# Exploring a nanobody interface, side chain by side chain

The target is a surface-adhesin protein E-like domain-containing protein from a Betaproteobacteria bacterium.

Target sequence: MKRLIPAVLLLAALNAHADFVRYHEDDEMVSYLDAASITRAGSEARMWTIDDYRQTQTDIPNKPYRSVKSYWIFDCVKRLSDVMTALYYIEGMARGESIHAGTVELRQWDPVTPGTVGELAFKAACAKPAAARPAGAKSAGPPRGAQ

Starting nanobody, numbered sequentially along the chain: QVQLQESGGGLVQAGGSLRLSCAASGGISSRYPMAWFRQAPGKAREFAAGILTLFGFTDYEDSVKGRFTISRDNAKNTMYLQMNSLKPEDTAVYYCAAAPEIKLPISRSPKGYAYWGKGTQVTVSS

Predicted starting complex, target first:
Amino acid sequence: MKRLIPAVLLLAALNAHADFVRYHEDDEMVSYLDAASITRAGSEARMWTIDDYRQTQTDIPNKPYRSVKSYWIFDCVKRLSDVMTALYYIEGMARGESIHAGTVELRQWDPVTPGTVGELAFKAACAKPAAARPAGAKSAGPPRGAQ
Amino acid sequence: QVQLQESGGGLVQAGGSLRLSCAASGGISSRYPMAWFRQAPGKAREFAAGILTLFGFTDYEDSVKGRFTISRDNAKNTMYLQMNSLKPEDTAVYYCAAAPEIKLPISRSPKGYAYWGKGTQVTVSS
Repeated sequence: MKRLIPAVLLLAALNAHADFVRYHEDDEMVSYLDAASITRAGSEARMWTIDDYRQTQTDIPNKPYRSVKSYWIFDCVKRLSDVMTALYYIEGMARGESIHAGTVELRQWDPVTPGTVGELAFKAACAKPAAARPAGAKSAGPPRGAQ
Repeated sequence: QVQLQESGGGLVQAGGSLRLSCAASGGISSRYPMAWFRQAPGKAREFAAGILTLFGFTDYEDSVKGRFTISRDNAKNTMYLQMNSLKPEDTAVYYCAAAPEIKLPISRSPKGYAYWGKGTQVTVSS
């Protein structure tokens, strides 16, 4: 391989690079999905998303945050979704340590509403794997390509 | 089809109380955010209070904090706004709004809400 990366750089690339795909943007935030986090089991899919807020959020007392990383589960056959975990971060793009967490212990499935941001996430997580990425298409960093 | 129906508006003396209700029908999830907006004559519609029962979040505009309490009965899919210590400045049409999905955090923007009630008038006399 003419781009033979030393083992240290290879490990850093594997650990540091999720393929964040921007799938929504509005006046409040930019939303990304973690393509590398997508897993499928039977009719279910799981995926991490990041909401990266344009302004610091203060609706949690004494816990200002700029981003939320959420773990979703989908039923791809029944078109249902649920949020399993939300992790809140002081910094954008879920950088650093989480300062607050919400976890749902029991599944409460909701229909995926057509025309919503959640439908975009559902379609990405439930997409047919026949369009698998080429092995060399890794290391797309944040939206500006700084990785 | 989602429908929102407000009730409980009316005329009240300053210092009095009202309780607004918003009944949601048409299959809206109890986990989707709901909010109260208000529009005083000649002013833009503004956020008053919002609720997301997922993780127990509520949010209030500063001018109503401590006086208004938002709550939700998930079994009835009905949102409430308890308004205490009412002031003439609280005179407005109050609108119930609902989001079409789970969204974090509760949005203070009308653009965060897909479904709207027709509004109920609250008038606070001096």

All structures and binding effects here are computed, not measured.

## 1. Positions 57 and 103

The first design changes the nanobody's phenylalanine 57 to isoleucine and lysine 103 to serine. Its affinity is estimated to be lower than that of the starting baseline. In CDR2, Ile57 still rests against the target's Ile60 and Tyr88. In CDR3, Ser103 lies near the target's Trp72 and Val83 but cannot replace lysine's salt bridge to Glu28. The missing charge may be the cost, though the changes are not separated. Neither is kept.

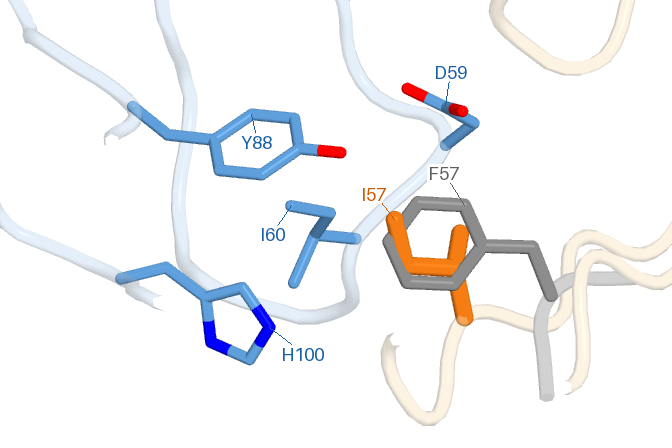
Phenylalanine 57 to isoleucine, with the old side chain in gray, the new in orange, and target Asp59, Ile60, Tyr88 and His100 in blue. These views use one predicted model apiece and draw its polar contacts as dashes; the description keeps to bonds found in a majority of the models.

## 2. Position 57

Changing phenylalanine 57 to tyrosine has little predicted effect on binding. The ring stays against the target's Ile60 and Tyr88, and the added hydroxyl hydrogen-bonds to Tyr88 and His100. Such bonds may only repay the cost of pulling polar groups out of water. Phe57 stays.

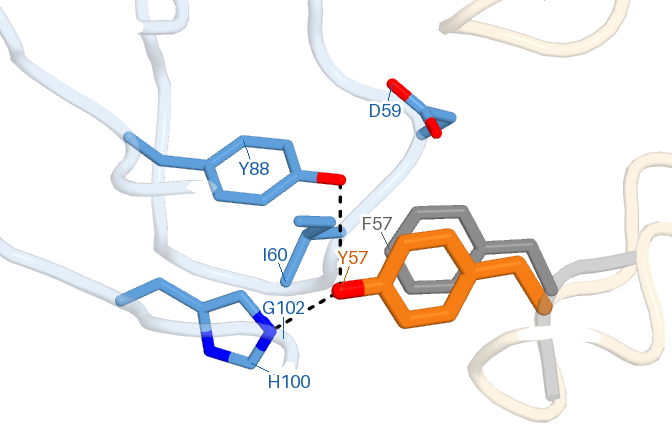
Phenylalanine 57 to tyrosine, near target Ile60, Tyr88 and His100.

## 3. Positions 55 and 108

This design changes phenylalanine 55 to arginine and arginine 108 to glutamine. By the model's reckoning, it is a far weaker binder than the baseline, with no reliable placement on the target. Phe55 had covered the target's Ala86, Gly102, Thr103 and Val104, a largely nonpolar strand surface that seems ill suited to a charge. The nanobody's Arg108 only grazed target Glu28. That makes position 55 the likelier cause, and both changes are dropped.

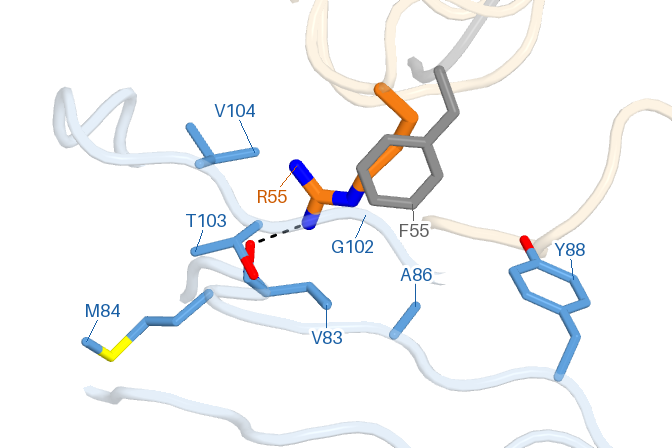
Phenylalanine 55 to arginine, near target Ala86, Gly102, Thr103 and Val104.

## 4. Positions 31 and 101

If arginine 31 goes to lysine and glutamate 101 to tyrosine, the forecast is a large loss of binding. The model cannot settle on a complex. Arg31, in CDR1, had formed a salt bridge with the target's Asp82 and a hydrogen bond to the backbone of Gln108. Glu101 had accepted backbone hydrogen bonds from the target's Val117 and Gly118, where a helix begins and a negative charge is typically welcome. Either loss could be responsible, and the baseline stands.

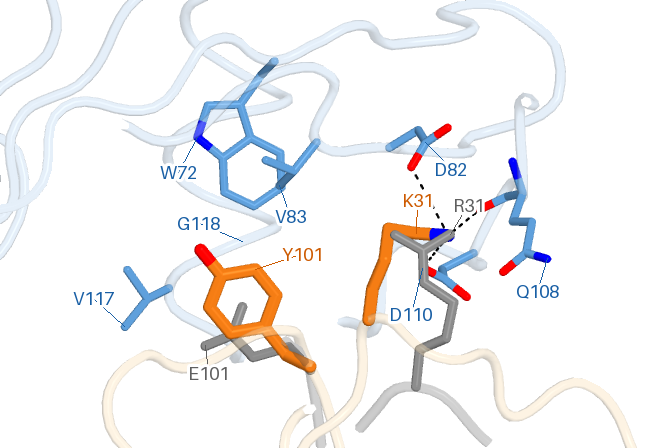
Arginine 31 to lysine and glutamate 101 to tyrosine, with target Asp82, Gln108, Val117 and Gly118.

## 5. Position 55

With phenylalanine 55 changed to leucine alone, estimated affinity falls far below the baseline, and the docking becomes uncertain. Leucine is hydrophobic too, so that property is evidently not enough. Its short, forked side chain may fit poorly where the ring lay over the target's Gly102 and Val104. Phe55 is retained.

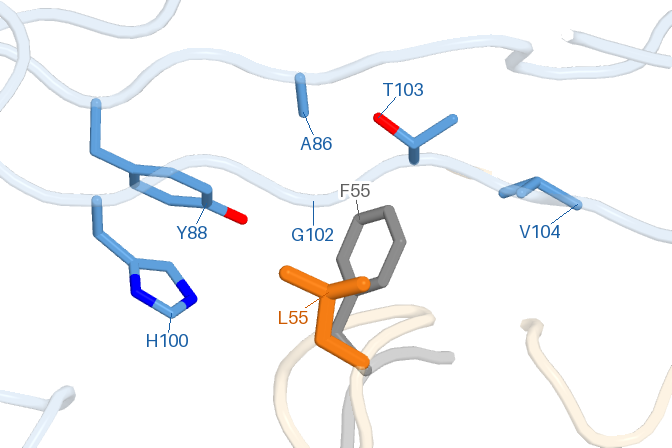
Leucine replacing phenylalanine 55, beside target Ala86, Gly102 and Val104.

## 6. Position 55

Phenylalanine 55 to tyrosine is predicted to be strongly unfavorable, again leaving no trustworthy complex. The only addition is a hydroxyl, which suggests that the patch around the target's Ala86 and Val104 lacks room or a partner for it. The baseline is unchanged.

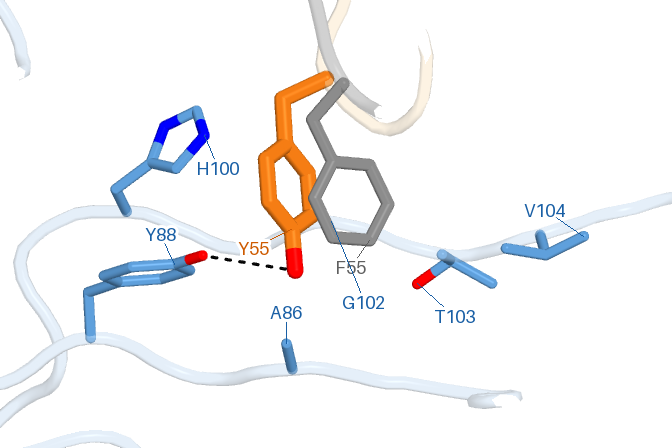
Tyrosine replacing phenylalanine 55, beside target Ala86, Gly102 and Val104.

## 7. Positions 100 and 103

Next come proline 100 to alanine and lysine 103 to arginine. The model rates this design a stronger binder than the baseline. Ala100 keeps the backbone hydrogen bond to the target's Thr113 and now leans on that residue instead of Thr116. Arg103 preserves the salt bridge to target Glu28, adds one to Asp26 and touches Met29, although the nanobody's Lys111 loses its pairing with Asp27.

Arginine's broad charged tip plausibly suits this acidic stretch, but the credit belongs to the pair. Both changes enter the baseline.

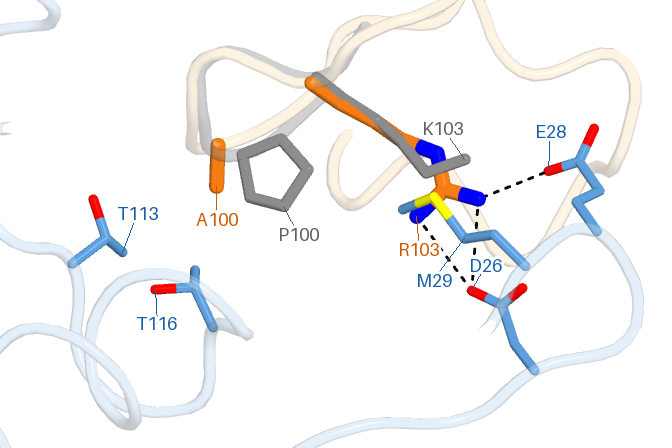
Lysine 103 to arginine and proline 100 to alanine, with target Asp26, Glu28, Met29, Thr113 and Thr116.

## 8. Position 32

If tyrosine 32 becomes glutamine, binding is expected to suffer badly. Tyr32 lay against the target's Asp110 and hydrogen-bonded to the backbone of Pro111, whereas Gln32 hardly reaches Asp110. The neighboring Arg31 also loses a salt bridge it makes with Asp110 in the baseline and ends up near the target's like-charged Arg107. The ring probably helps seat CDR1 as a whole, and it stays.

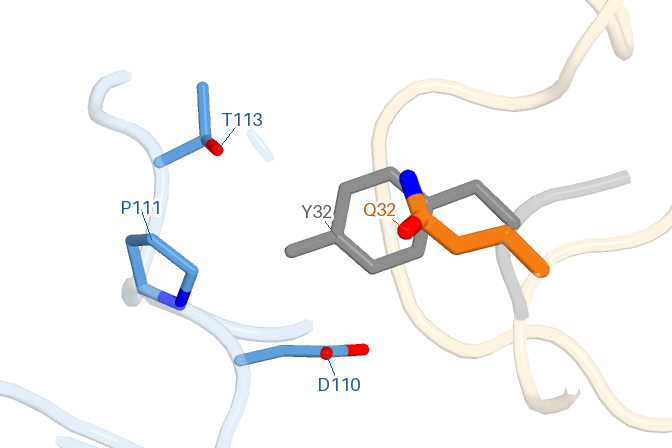
Tyrosine 32 to glutamine, near target Asp110, Pro111 and Thr113.

## 9. Positions 57 and 102

This design combines phenylalanine 57 to tyrosine with isoleucine 102 to phenylalanine. Its estimated affinity is below the baseline's. Tyr57 again hydrogen-bonds to the target's Tyr88 and His100. Phe102 keeps isoleucine's contact with target Trp72 and adds Val83, but the nanobody's Ser107 and Arg108 lose their hydrogen bonds to Glu28. Since Tyr57 was neutral on the earlier baseline, the bulkier Phe102 may be displacing CDR3. Neither change is adopted.

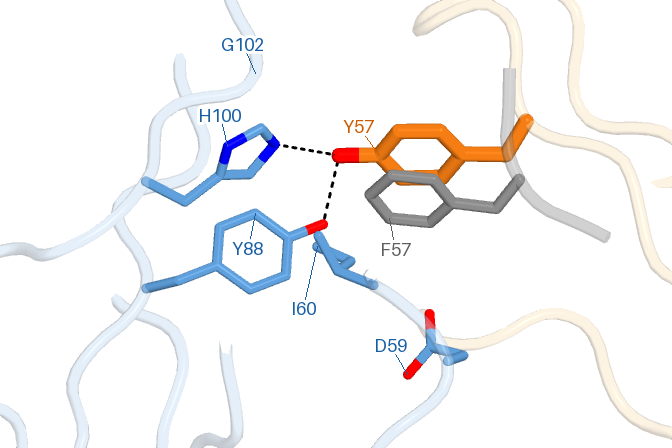
Phenylalanine 57 to tyrosine, with target Asp59, Ile60, Tyr88 and His100.

## 10. Positions 31 and 102

Changing arginine 31 to isoleucine and isoleucine 102 to threonine is computed to be highly unfavorable, and no dependable binding position emerges. Ile31 cannot form arginine's salt bridges to the target's Asp82 and Asp110, while Thr102 offers Trp72 a smaller, more polar partner. Their shares of the damage are unknown, and both are discarded.

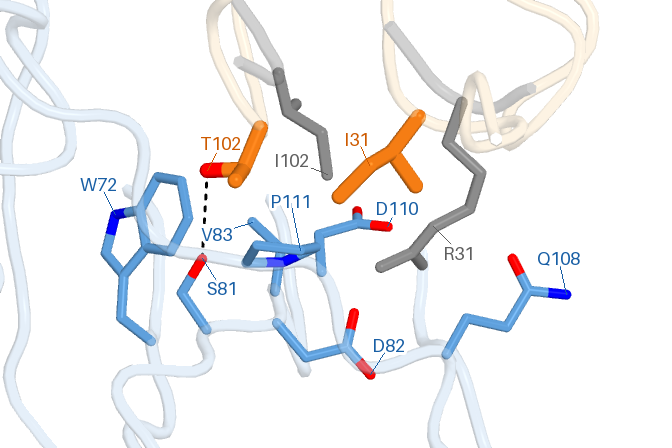
Arginine 31 to isoleucine and isoleucine 102 to threonine, with target Trp72, Asp82, Gln108 and Asp110.

## 11. Position 31

In the model, arginine 31 to valine alone makes a far weaker binder than the baseline, with no convincing complex. Short, uncharged valine cannot pair with the target's Asp82 or Asp110. The earlier lysine design kept the charge and also fared badly, hinting that arginine's reach and hydrogen bonding matter, though that design carried a second change. Arg31 remains.

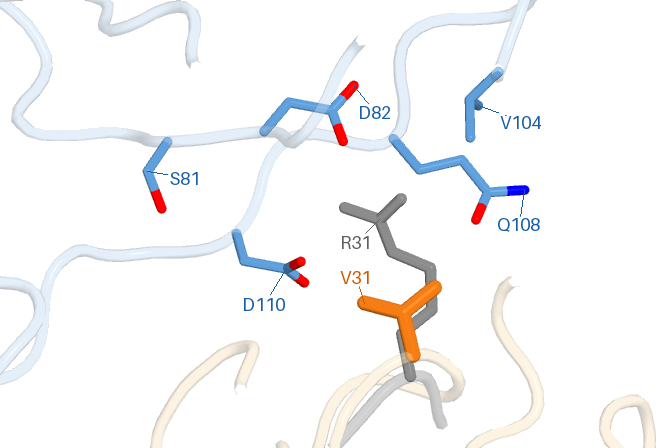
Arginine 31 to valine, near target Asp82, Gln108 and Asp110.

## 12. Position 105

If proline 105 is changed to serine, the predicted verdict is improved binding. Proline sat against the target's Tyr53 and Gln57 with no hydrogen to donate. Serine keeps the Tyr53 contact and hydrogen-bonds to Gln57, Asp59 and Tyr65, so a small polar residue appears to suit this polar corner. The gain comes even though the nanobody's Arg31 loses its bridge to Asp110 and Tyr32 its bond to Pro111. Ser105 joins the baseline.

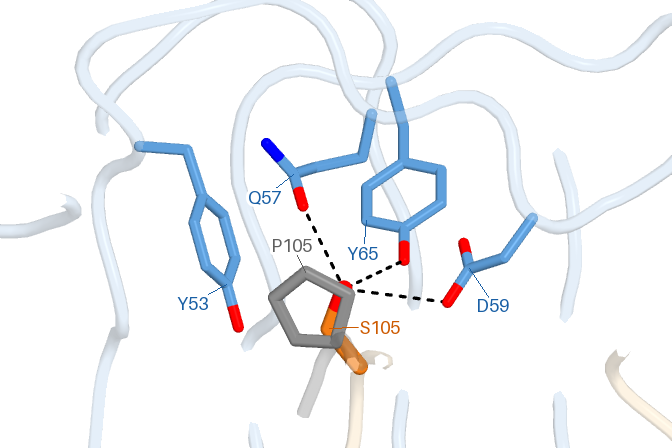
Proline 105 to serine, among target Tyr53, Gln57, Asp59 and Tyr65.

## 13. Positions 55 and 102

With phenylalanine 55 to methionine and isoleucine 102 to leucine, estimated affinity is close to the baseline's. Met55 only brushes the target patch that the ring covered. Leu102 holds on to target Trp72, trading Ser81, Asp82 and Asp110 for Val83. Flexible, unbranched methionine may adapt where leucine and tyrosine could not, or Leu102 may compensate. The contacts do not settle it, and neither change is kept.

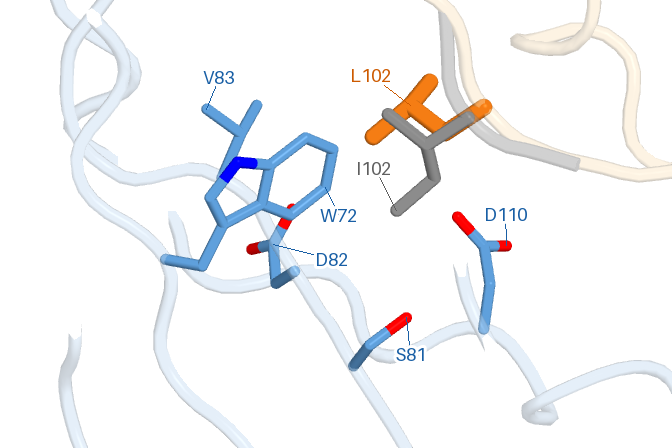
Isoleucine 102 to leucine, near target Trp72, Ser81, Asp82, Val83 and Asp110.

## 14. Positions 57 and 58

Phenylalanine 57 to isoleucine, together with threonine 58 to leucine, is predicted to make little difference. Ile57 retains the target's Asp59, Ile60 and Tyr88 but loses His100. The nanobody's Thr58 scarcely met the target, while Leu58 makes a backbone-to-backbone hydrogen bond with target Asp59. Position 57 seems able to do without a ring, at least in this pairing. The baseline holds.

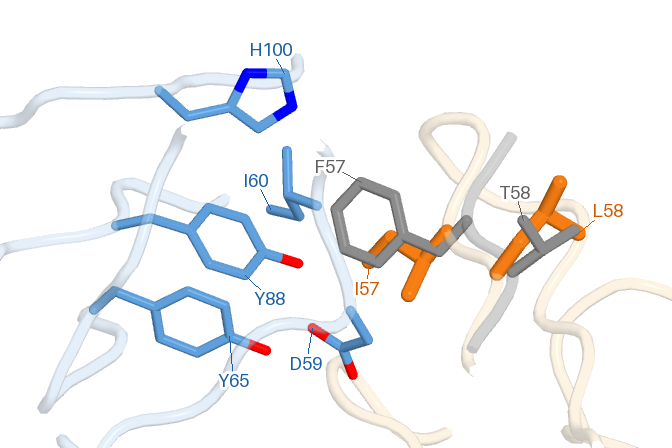
Phenylalanine 57 to isoleucine and threonine 58 to leucine, with target Asp59, Ile60, Tyr88 and His100.

## 15. Positions 57 and 104

This design changes phenylalanine 57 to tryptophan and leucine 104 to tyrosine. The model judges it a weaker binder than the baseline. Trp57 adds a hydrogen bond to the target's Asp59. Tyr104 keeps leucine's contacts with target Val68, Val83 and Ala86 and extends to Ser70 and Trp72. These additions do not explain the decline, though the nanobody's Phe55 slipping off target Val104 hints at crowding. Both changes are dropped.

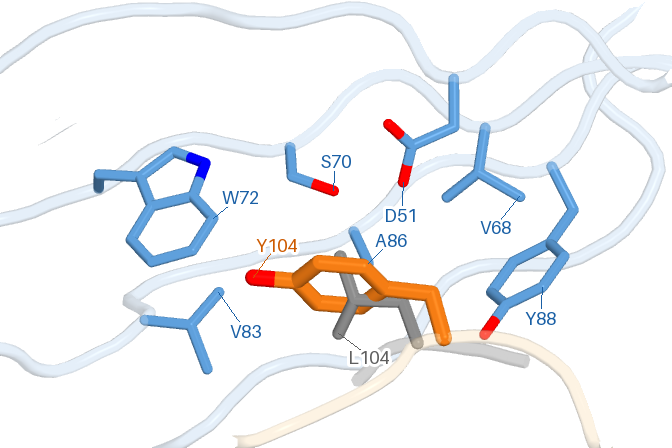
Leucine 104 to tyrosine, with target Val68, Ser70, Trp72, Val83 and Ala86.

## What this target wants

The best overall is design 12, which carries proline 100 to alanine, lysine 103 to arginine and proline 105 to serine. It is predicted to bind far better than the start, with a confidently modelled interface.

Final sequence: QVQLQESGGGLVQAGGSLRLSCAASGGISSRYPMAWFRQAPGKAREFAAGILTLFGFTDYEDSVKGRFTISRDNAKNTMYLQMNSLKPEDTAVYYCAAAAEIRLSISRSPKGYAYWGKGTQVTVSS

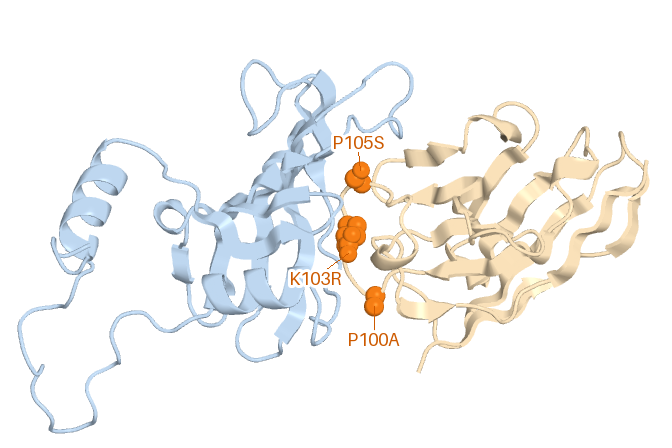
The final complex, with the target in pale blue, the nanobody in pale orange and the changed side chains as orange spheres.

In CDR1, the predictions favor Arg31 paired with the target's Asp82, and Tyr32 against Asp110. In CDR2, they favor Phe55 over the target's Ala86, Gly102 and Val104, with methionine tolerated alongside Leu102. Position 57 is more forgiving, and can present phenylalanine, tyrosine or, with Leu58, isoleucine to the target's Ile60 and Tyr88.

In CDR3, they favor medium-sized hydrophobic residues at 102 and 104, against the target's Trp72 and Val83 respectively, and a small hydrogen-bonding residue at 105. Glu101 caps the target helix at Val117 and Gly118, though it was never changed alone. Ala100 and Arg103 are favored as a pair, but Arg103's salt bridges do not appear in the final model, so that explanation is tentative.

The predictions argue against replacing Arg31 or Tyr32, and against leucine, tyrosine or probably a charge at 55. Larger aromatics at 102 or 104 also look unpromising, although each came with a second change. Extra contacts alone do not reliably improve predicted binding to this target.